# Mutating a minibinder against a BppU family baseplate protein

The target was a BppU family phage baseplate upper protein from Bacillales.

Target sequence: MTFKIKQNDTKIALKAVLENESGAIDLTGATVRFLMSNYSRSENIIDGLGDIKDAVNGEVWYVFSYDETDQAGIFKAEFEATFSDGRIETFPTEDYLTIEIIQDLG

Starting binder sequence: VRFLGEEIYYDRRTGLYVANLYFLDEEDGERRYYVLIIFYDPRSGQRVILAVGMDLRLFRRIRRRFPRLFERVYEEMRRRAQ

Folding the sequences together gives this model.
């Protein structure tokens, strides 16, 4: 099952925990971006700042705005952490998460 | 809160293993169903755990009440990736 959002819903939070084989990623002093695009990759639909809710335990939220869920479809997404030392790590590293925005039934 | 079951599969499109974990929460006679989604990248060892509509208290409670479930799911995903 892909992560699914109803079209045009607002104040929906994508709640994520970022981990590796050693456990939760310590996001202390980091910033996290949430990137989302359609499969054509013509351009990013979302490039926004995540809200780090528990840095030591790798917990970050992204709250969708109204115009970020206004097209139904299947999208690819990733989180990008930039750490205080300048190191950048992408989740997932090689590929993308899949997010589906479901057309609202009227 | 009660664990109902899991589905684990490989998504060839993304190269990720995906685990859907299903839960039932009953409070004040009201039943609510929840899904946690775990993405595992066997190439990096990274995991991303996602939830929608689940408040923070419930999410943390599930993680506290089911630590062996998460370990078992992670082990199975690693095993399938070998």
């Amino acid at each position: 099952m892909t992560f699914k959002i109803k079209q045009n819903d607002t104040k929906i939070a994508l709640k994520a925990v970022l981990e590796n084989e050693s456990g939760a990623i310590d996001l202390t002093g980091a910033t996290v971006r949430f990137l989302m695009s359609n499969y054509s990759r013509s351009e990013n639909i979302i490039d926004g700042l995540g809200d780090i809710k528990d840095a030591v335990n790798g917990e970050v939220w992204y709250v969708f705005s109204y115009d970020e869920t206004d097209q139904a479809g299947i999208f690819k997404a990733e989180f990008e952490a930039t750490f205080s030392d300048g190191r950048i790590e992408t989740f997932p590293t090689e590929d993308y998460l899949t997010i589906e925005i479901i057309q609202d039934l009227g | 809160v009660r664990f109902l079951g899991e589905e684990i599969y490989y998504d060839r499109r993304t190269g990720l293993y995906v685990a859907n974990l299903y839960f039932l929460d009953e409070e004040d006679g009201e039943r609510r169903y929840y899904v946690l989604i775990i993405f595992y990248d066997p190439r990096s060892g990274q995991r991303v755990i996602l939830a929608v509509g689940m408040d923070l208290r419930l999410f943390r409670r599930i993680r506290r009440r089911f630590p062996r479930l998460f370990e078992r799911v992670y082990e199975e995903m690693r095993r399938r990736a070998q």

All structures and binding outcomes here are computed predictions, with no experiment behind them.

## Strand 4 and the loop around binder position 13

In our computational screen, R47E was predicted to weaken binding greatly. Binder Arg47, on strand 4, had paired its backbone with target Glu19 and formed a salt bridge to it. The mutant could not be placed reliably on the target. Setting a carboxylate beside Glu19 probably introduced repulsion.

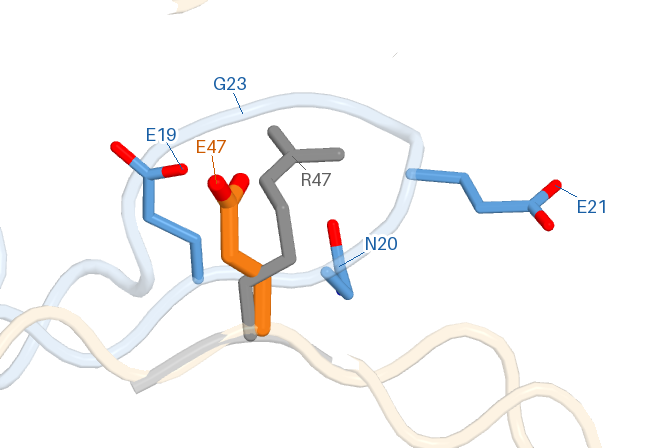
R47E overlaid on the earlier pose near target Glu19, Asn20 and Glu21, with the old side chain gray, the new one orange and target residues blue. Only one of the repeated predictions is pictured each time, with dashes for its possible hydrogen bonds; the text goes by what most predictions agree on, which may be fewer bonds.

Per the model, R13Y moved binding neither up nor down. The binder's loop residue Arg13 had rested against target Tyr39, whereas tyrosine found no lasting partner. That contact seemed dispensable, and the starting sequence remained the working design.

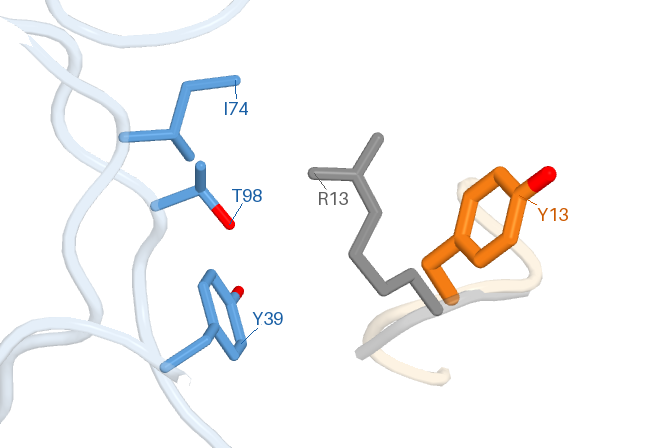
R13Y with target Tyr39, Ile74 and Thr98.

Judged against the working design, R13P+L16V+L50V conferred lower predicted binding. Binder Pro13 and Val16 only grazed target Asp95, giving up contacts with Tyr39 and Pro92, respectively. On strand 4, Val50 still reached target Phe3 and Leu14 but lost Ala16. Shorter side chains may have loosened the hydrophobic packing, despite a new hydrogen bond from binder Asp41 to the target Glu94 backbone.

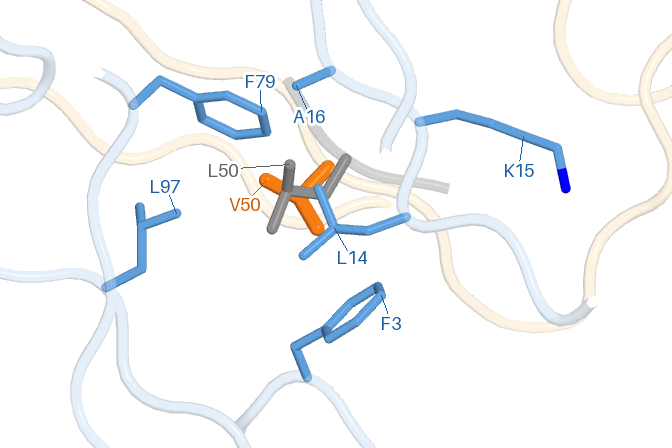
L50V among target Phe3, Leu14 and Ala16.

## Polar contacts of the binder's sheet and first helix

Q46R+R60E was predicted to weaken binding. Binder Gln46, on strand 4, had hydrogen-bonded to target Glu89, Thr90 and Thr93. Arginine formed a salt bridge with Glu89 but lost the bonds to Thr93, which binder Ser44 now engaged. On helix 1, R60E replaced a salt bridge to target Glu59 with neighboring negative charges. Either mutation could have been responsible.

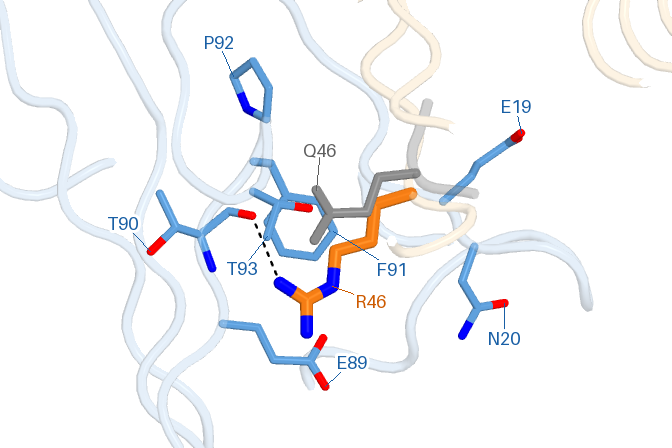
Q46R with target Glu89, Thr90, Phe91 and Thr93.

Modelled binding moved downward after Y22L+S44A+A51G, and the mutant's position on the target became uncertain. Binder Tyr22 and Ser44 had only brushed target Met1 and Thr93, while Ala51 had paired its backbone with target Lys15. Glycine may have made strand 4 too flexible, although it was not tested alone.

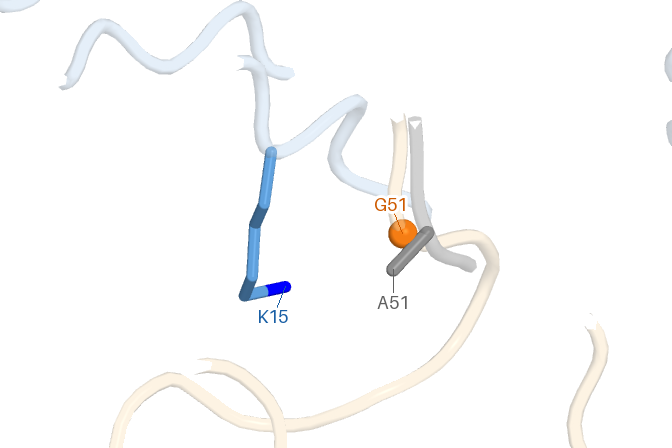
A51G beside target Lys15.

Against the working design, Y9K+D11Y, both on strand 1, gave diminished predicted binding. Binder Lys9 lost the tyrosine's hydrogen bond to the target Met1 backbone. Tyr11, replacing an aspartate that had skimmed target Thr98, bonded to and leaned on Met1 instead. This apparently fell short of compensating, and binder Arg43 also lost its salt bridge to target Asp95.

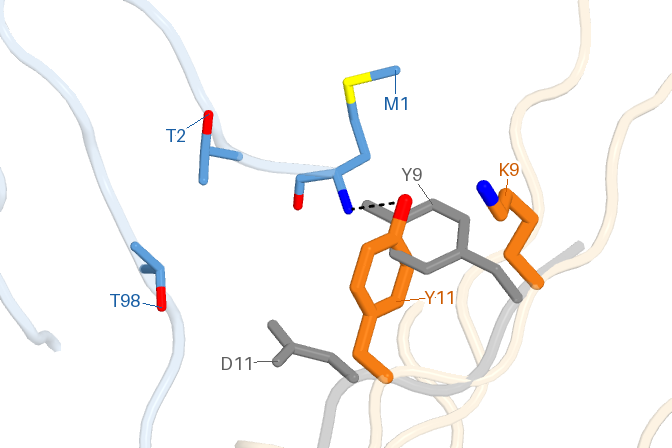
Y9K+D11Y near target Met1, Thr2 and Thr98.

In the screen, G45N+R60N+R63I was predicted to weaken binding severely, leaving no trustworthy binding mode. Binder Gly45 had paired with the target Glu21 backbone, and helix residues Arg60 and Arg63 had formed salt bridges to target Glu59 and Glu19. Removing those charges, or disturbing the backbone at the start of strand 4, could explain the loss.

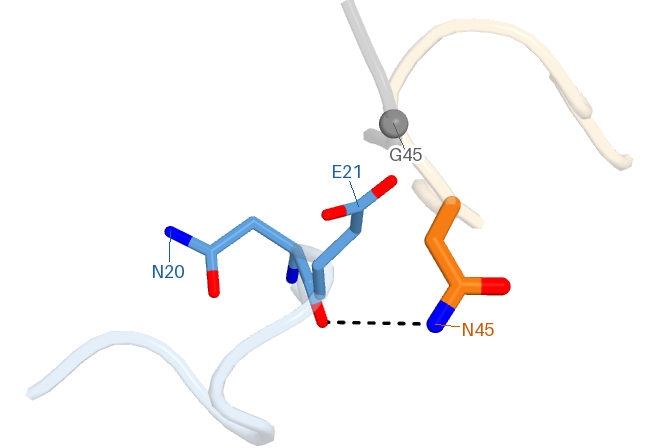
G45N beside target Asn20 and Glu21.

## Binder position 14 and the hydrophobic contacts

Per the model, T14G moved binding sharply upward. The binder's loop residue Thr14 had only grazed target Asp95, Tyr96 and Thr98, whereas glycine made a backbone hydrogen bond with Tyr96. Binder Asp11 gained a bond to target Thr98, and binder Leu16 settled against target Asp95 and Leu97. Removing the side chain probably let the loop approach more closely. This mutant became the working design.

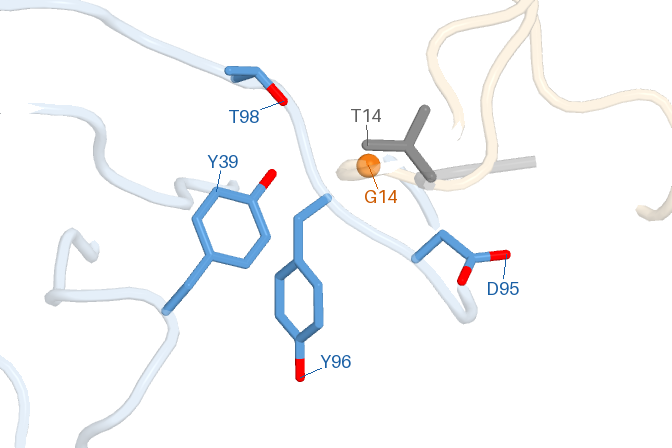
T14G with target Asp95, Tyr96 and Thr98.

Judged against that design, G14R+F39Y+Q46R conferred much poorer predicted binding, with no dependable placement. The mutations put a long side chain where binder Gly14 met target Tyr96, added a hydroxyl where binder Phe39 lay against hydrophobic target Leu97, and replaced the hydrogen-bonding amide of binder Gln46. Each was a plausible liability, but their shares could not be separated.

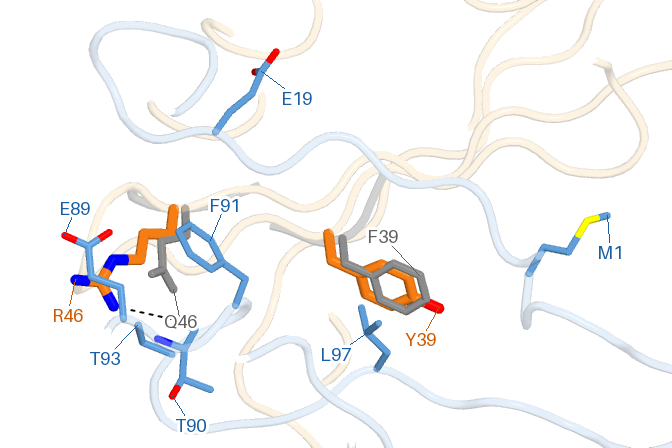
Q46R+F39Y near target Glu89, Phe91, Thr93 and Leu97.

Our screen predicted that L50Y+L56H would weaken binding. Binder Tyr50 kept target Phe3 and Leu14 but, like valine earlier, lost Ala16, suggesting that leucine's shape fitted best. On helix 1, His56 retained the old leucine's contact with target Trp61 but not Glu59. Binder Leu16 also came away from target Leu97.

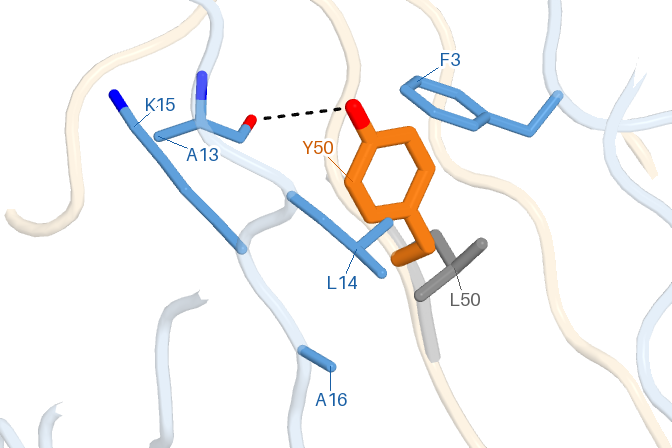
L50Y among target Phe3, Leu14 and Ala16.

After I37T+L56S, modelled binding rose substantially. Binder Thr37, on strand 3, still met target Phe3, and Ser56 kept target Trp61 while losing Glu59. Elsewhere, binder Glu7 reached target Met1 and the backbones of binder Arg13 and Gly14 bonded to target Tyr39, though binder Leu16 and Asn20 lost some packing. The smaller side chains may have let the binder reseat, but their own contacts did not explain the gain. Both mutations entered the working design.

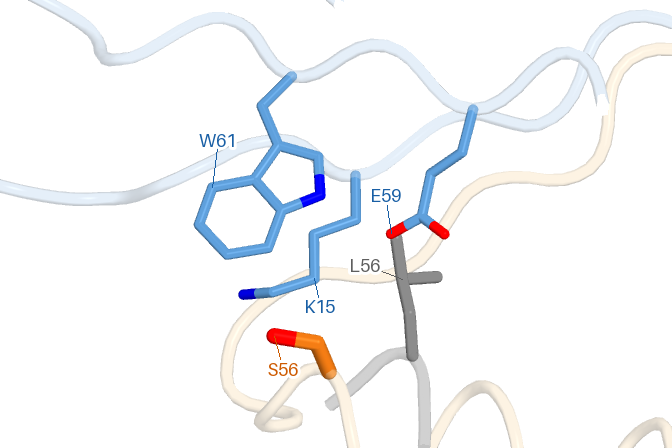
L56S near target Lys15, Glu59 and Trp61.

Relative to the updated design, I49F+R63N conferred reduced predicted binding. Binder Phe49 preserved isoleucine's backbone pairing and packing with target Val17 and extended to Glu19. Asn63, however, lost the arginine's salt bridge to that glutamate, and binder Asn20 lost a bond to target Met1. Crowding or lost charge pairing near Glu19 may have outweighed the added packing.

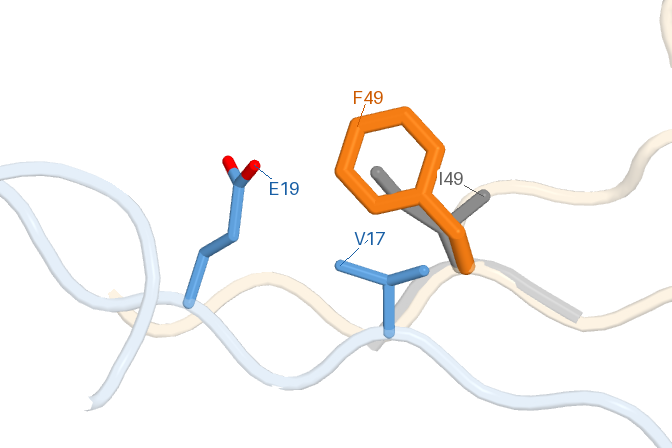
I49F with target Val17 and Glu19.

## The end of strand 4 and the binder's loops

Y22K+A51I was predicted to leave binding essentially unchanged. Binder Lys22 gave up a marginal contact with target Met1. Ile51 kept the backbone pairing with target Lys15 and added side-chain packing there. Binder Leu50 reached target Ile99 while binder Phe59 left target Glu59, so small gains and losses may have cancelled.

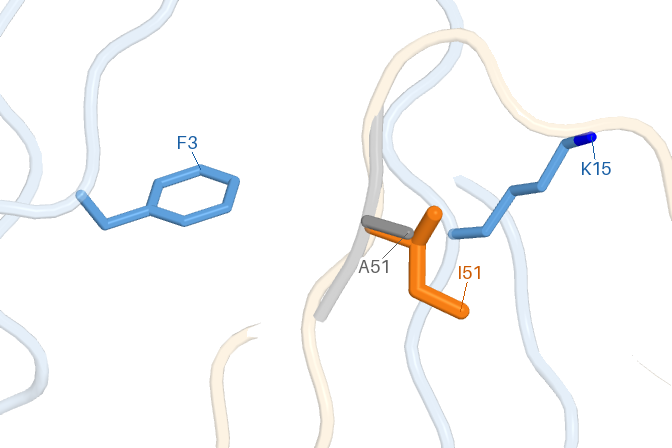
A51I beside target Phe3 and Lys15.

Per the model, V52K moved binding downward. Binder Val52, in the loop after strand 4, had nestled against target Phe3, Ile12 and Leu14. Lysine lost Leu14, and its charge was probably a poor match for this nonpolar patch.

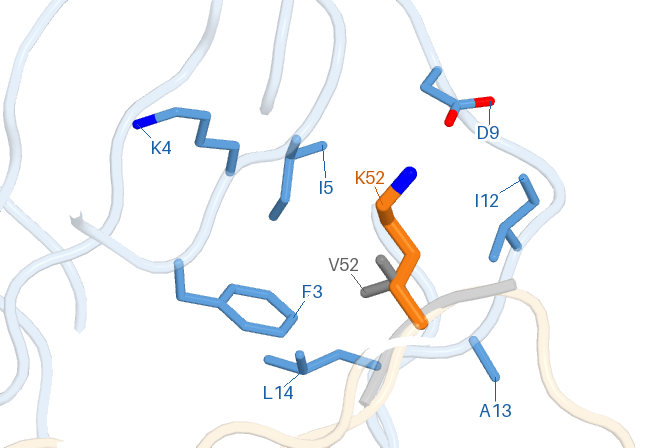
V52K among target Phe3, Ile12 and Leu14.

Compared with the working design, G14F+G53F+D55Y gave weaker predicted binding. Binder Phe14 spread over target Tyr39, Lys76 and Asp95 through Thr98, but glycine's backbone hydrogen bonds to Tyr39 and Tyr96 disappeared. Binder Phe53 reached target Ile12, while Tyr55, like the aspartate before it, only skimmed target Lys15. The extra packing apparently could not replace the loop's close backbone approach, though G14F was not isolated.

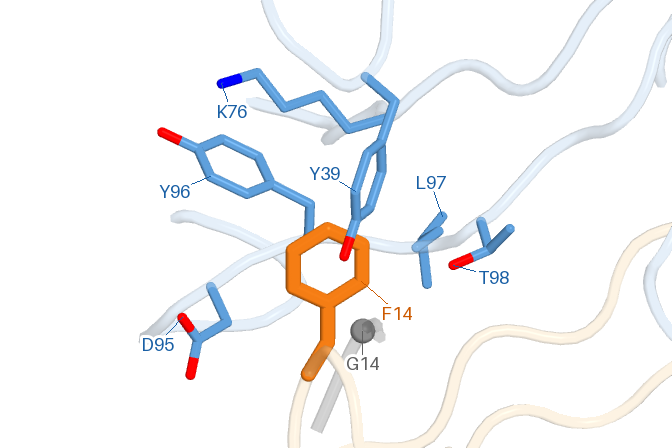
G14F with target Tyr39, Lys76 and Asp95 through Thr98.

In the screen, S44T+A51V was predicted to make little difference to binding. Binder Thr44 remained, like serine, at the fringe of target Thr93. Val51 added packing against target Lys15, as isoleucine had, while the binder loop's bonds to target Tyr39 lapsed. Nonpolar bulk at position 51 again seemed tolerated without clear benefit.

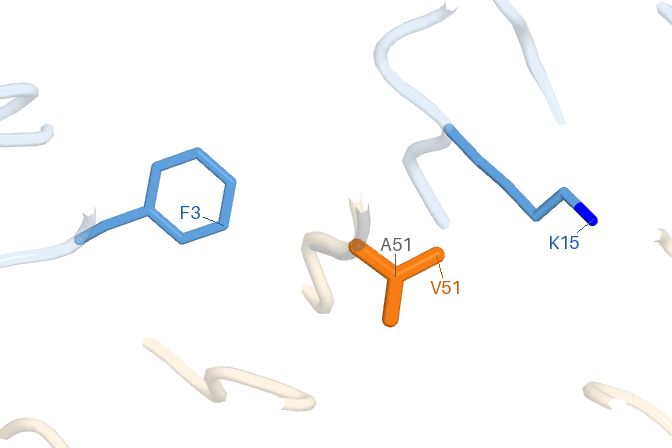
A51V beside target Phe3 and Lys15.

Modelled binding moved upward with A51Y+G53D+M54I. Binder Tyr51 kept the backbone pairing, lay along target Lys15 and added a hydrogen bond to target Glu59, which isoleucine and valine could not offer. In the following loop, Asp53 lost glycine's faint contact with target Ala13, and Ile54 retained methionine's backbone bond to Lys15. The tyrosine was a plausible but unproven source of the gain, which came despite lost bonds to target Tyr39. All three mutations were carried forward.

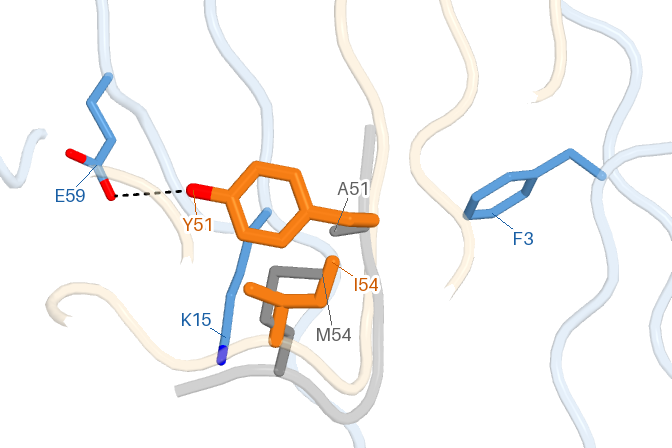
A51Y+M54I near target Phe3, Lys15 and Glu59.

Judged against this working design, R47G+Y51W conferred no real change in predicted binding and was not kept. Binder Gly47 held the backbone pairing with target Glu19 but lost the salt bridge and a bond to target Asn20. Trp51 traded the Glu59 hydrogen bond for broader packing across target Lys15, Ala16, Val17 and Glu59, which may have compensated. Tolerance of glycine here suggested that R47E had suffered more from repulsion than from losing arginine.

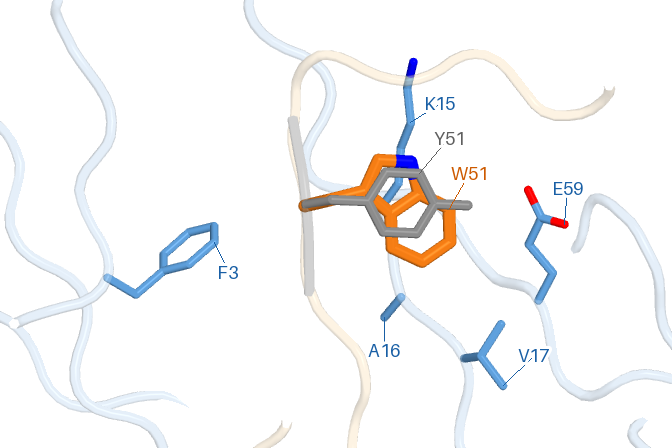
Y51W with target Lys15, Ala16, Val17 and Glu59.

## The interface as a whole

The best design carried T14G+I37T+A51Y+G53D+M54I+L56S and was predicted to bind far better than the starting sequence, with a confidently modelled interface.

Final binder sequence: VRFLGEEIYYDRRGGLYVANLYFLDEEDGERRYYVLTIFYDPRSGQRVILYVDIDSRLFRRIRRRFPRLFERVYEEMRRRAQ

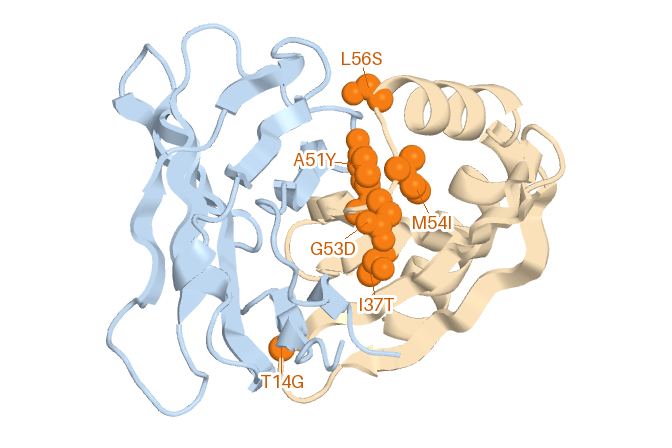
The final complex, with the target pale blue, the binder pale orange and side chains that differ from the start as orange spheres.

The predictions favored a binder that paired strand 4 with the target backbone from Lys15 to Glu21, through binder positions 45, 47, 49 and 51. Nonpolar binder residues Phe39, Val48, Leu50 and Val52 covered the target surface around Phe3, Leu14, Leu18, Phe91 and Leu97. Lysine at 52 was disfavored, as were mutants that shrank or enlarged Leu50.

The clearest single gain came from glycine at binder position 14, beside the target Tyr96 backbone, and mutants with bulk there fared worse. Smaller polar residues at 37 and 56 were favored as a pair. Position 51 accepted large side chains, with tyrosine in the best combination.

Around the rim, the predictions favored keeping binder Tyr9 near target Met1, Gln46 near target Glu89 and Thr93, and Arg63 near target Glu19, although each was only changed alongside other residues. Above all, they argued against negative charge facing target Glu19, and probably Glu59, and against trading backbone hydrogen bonds for bulk.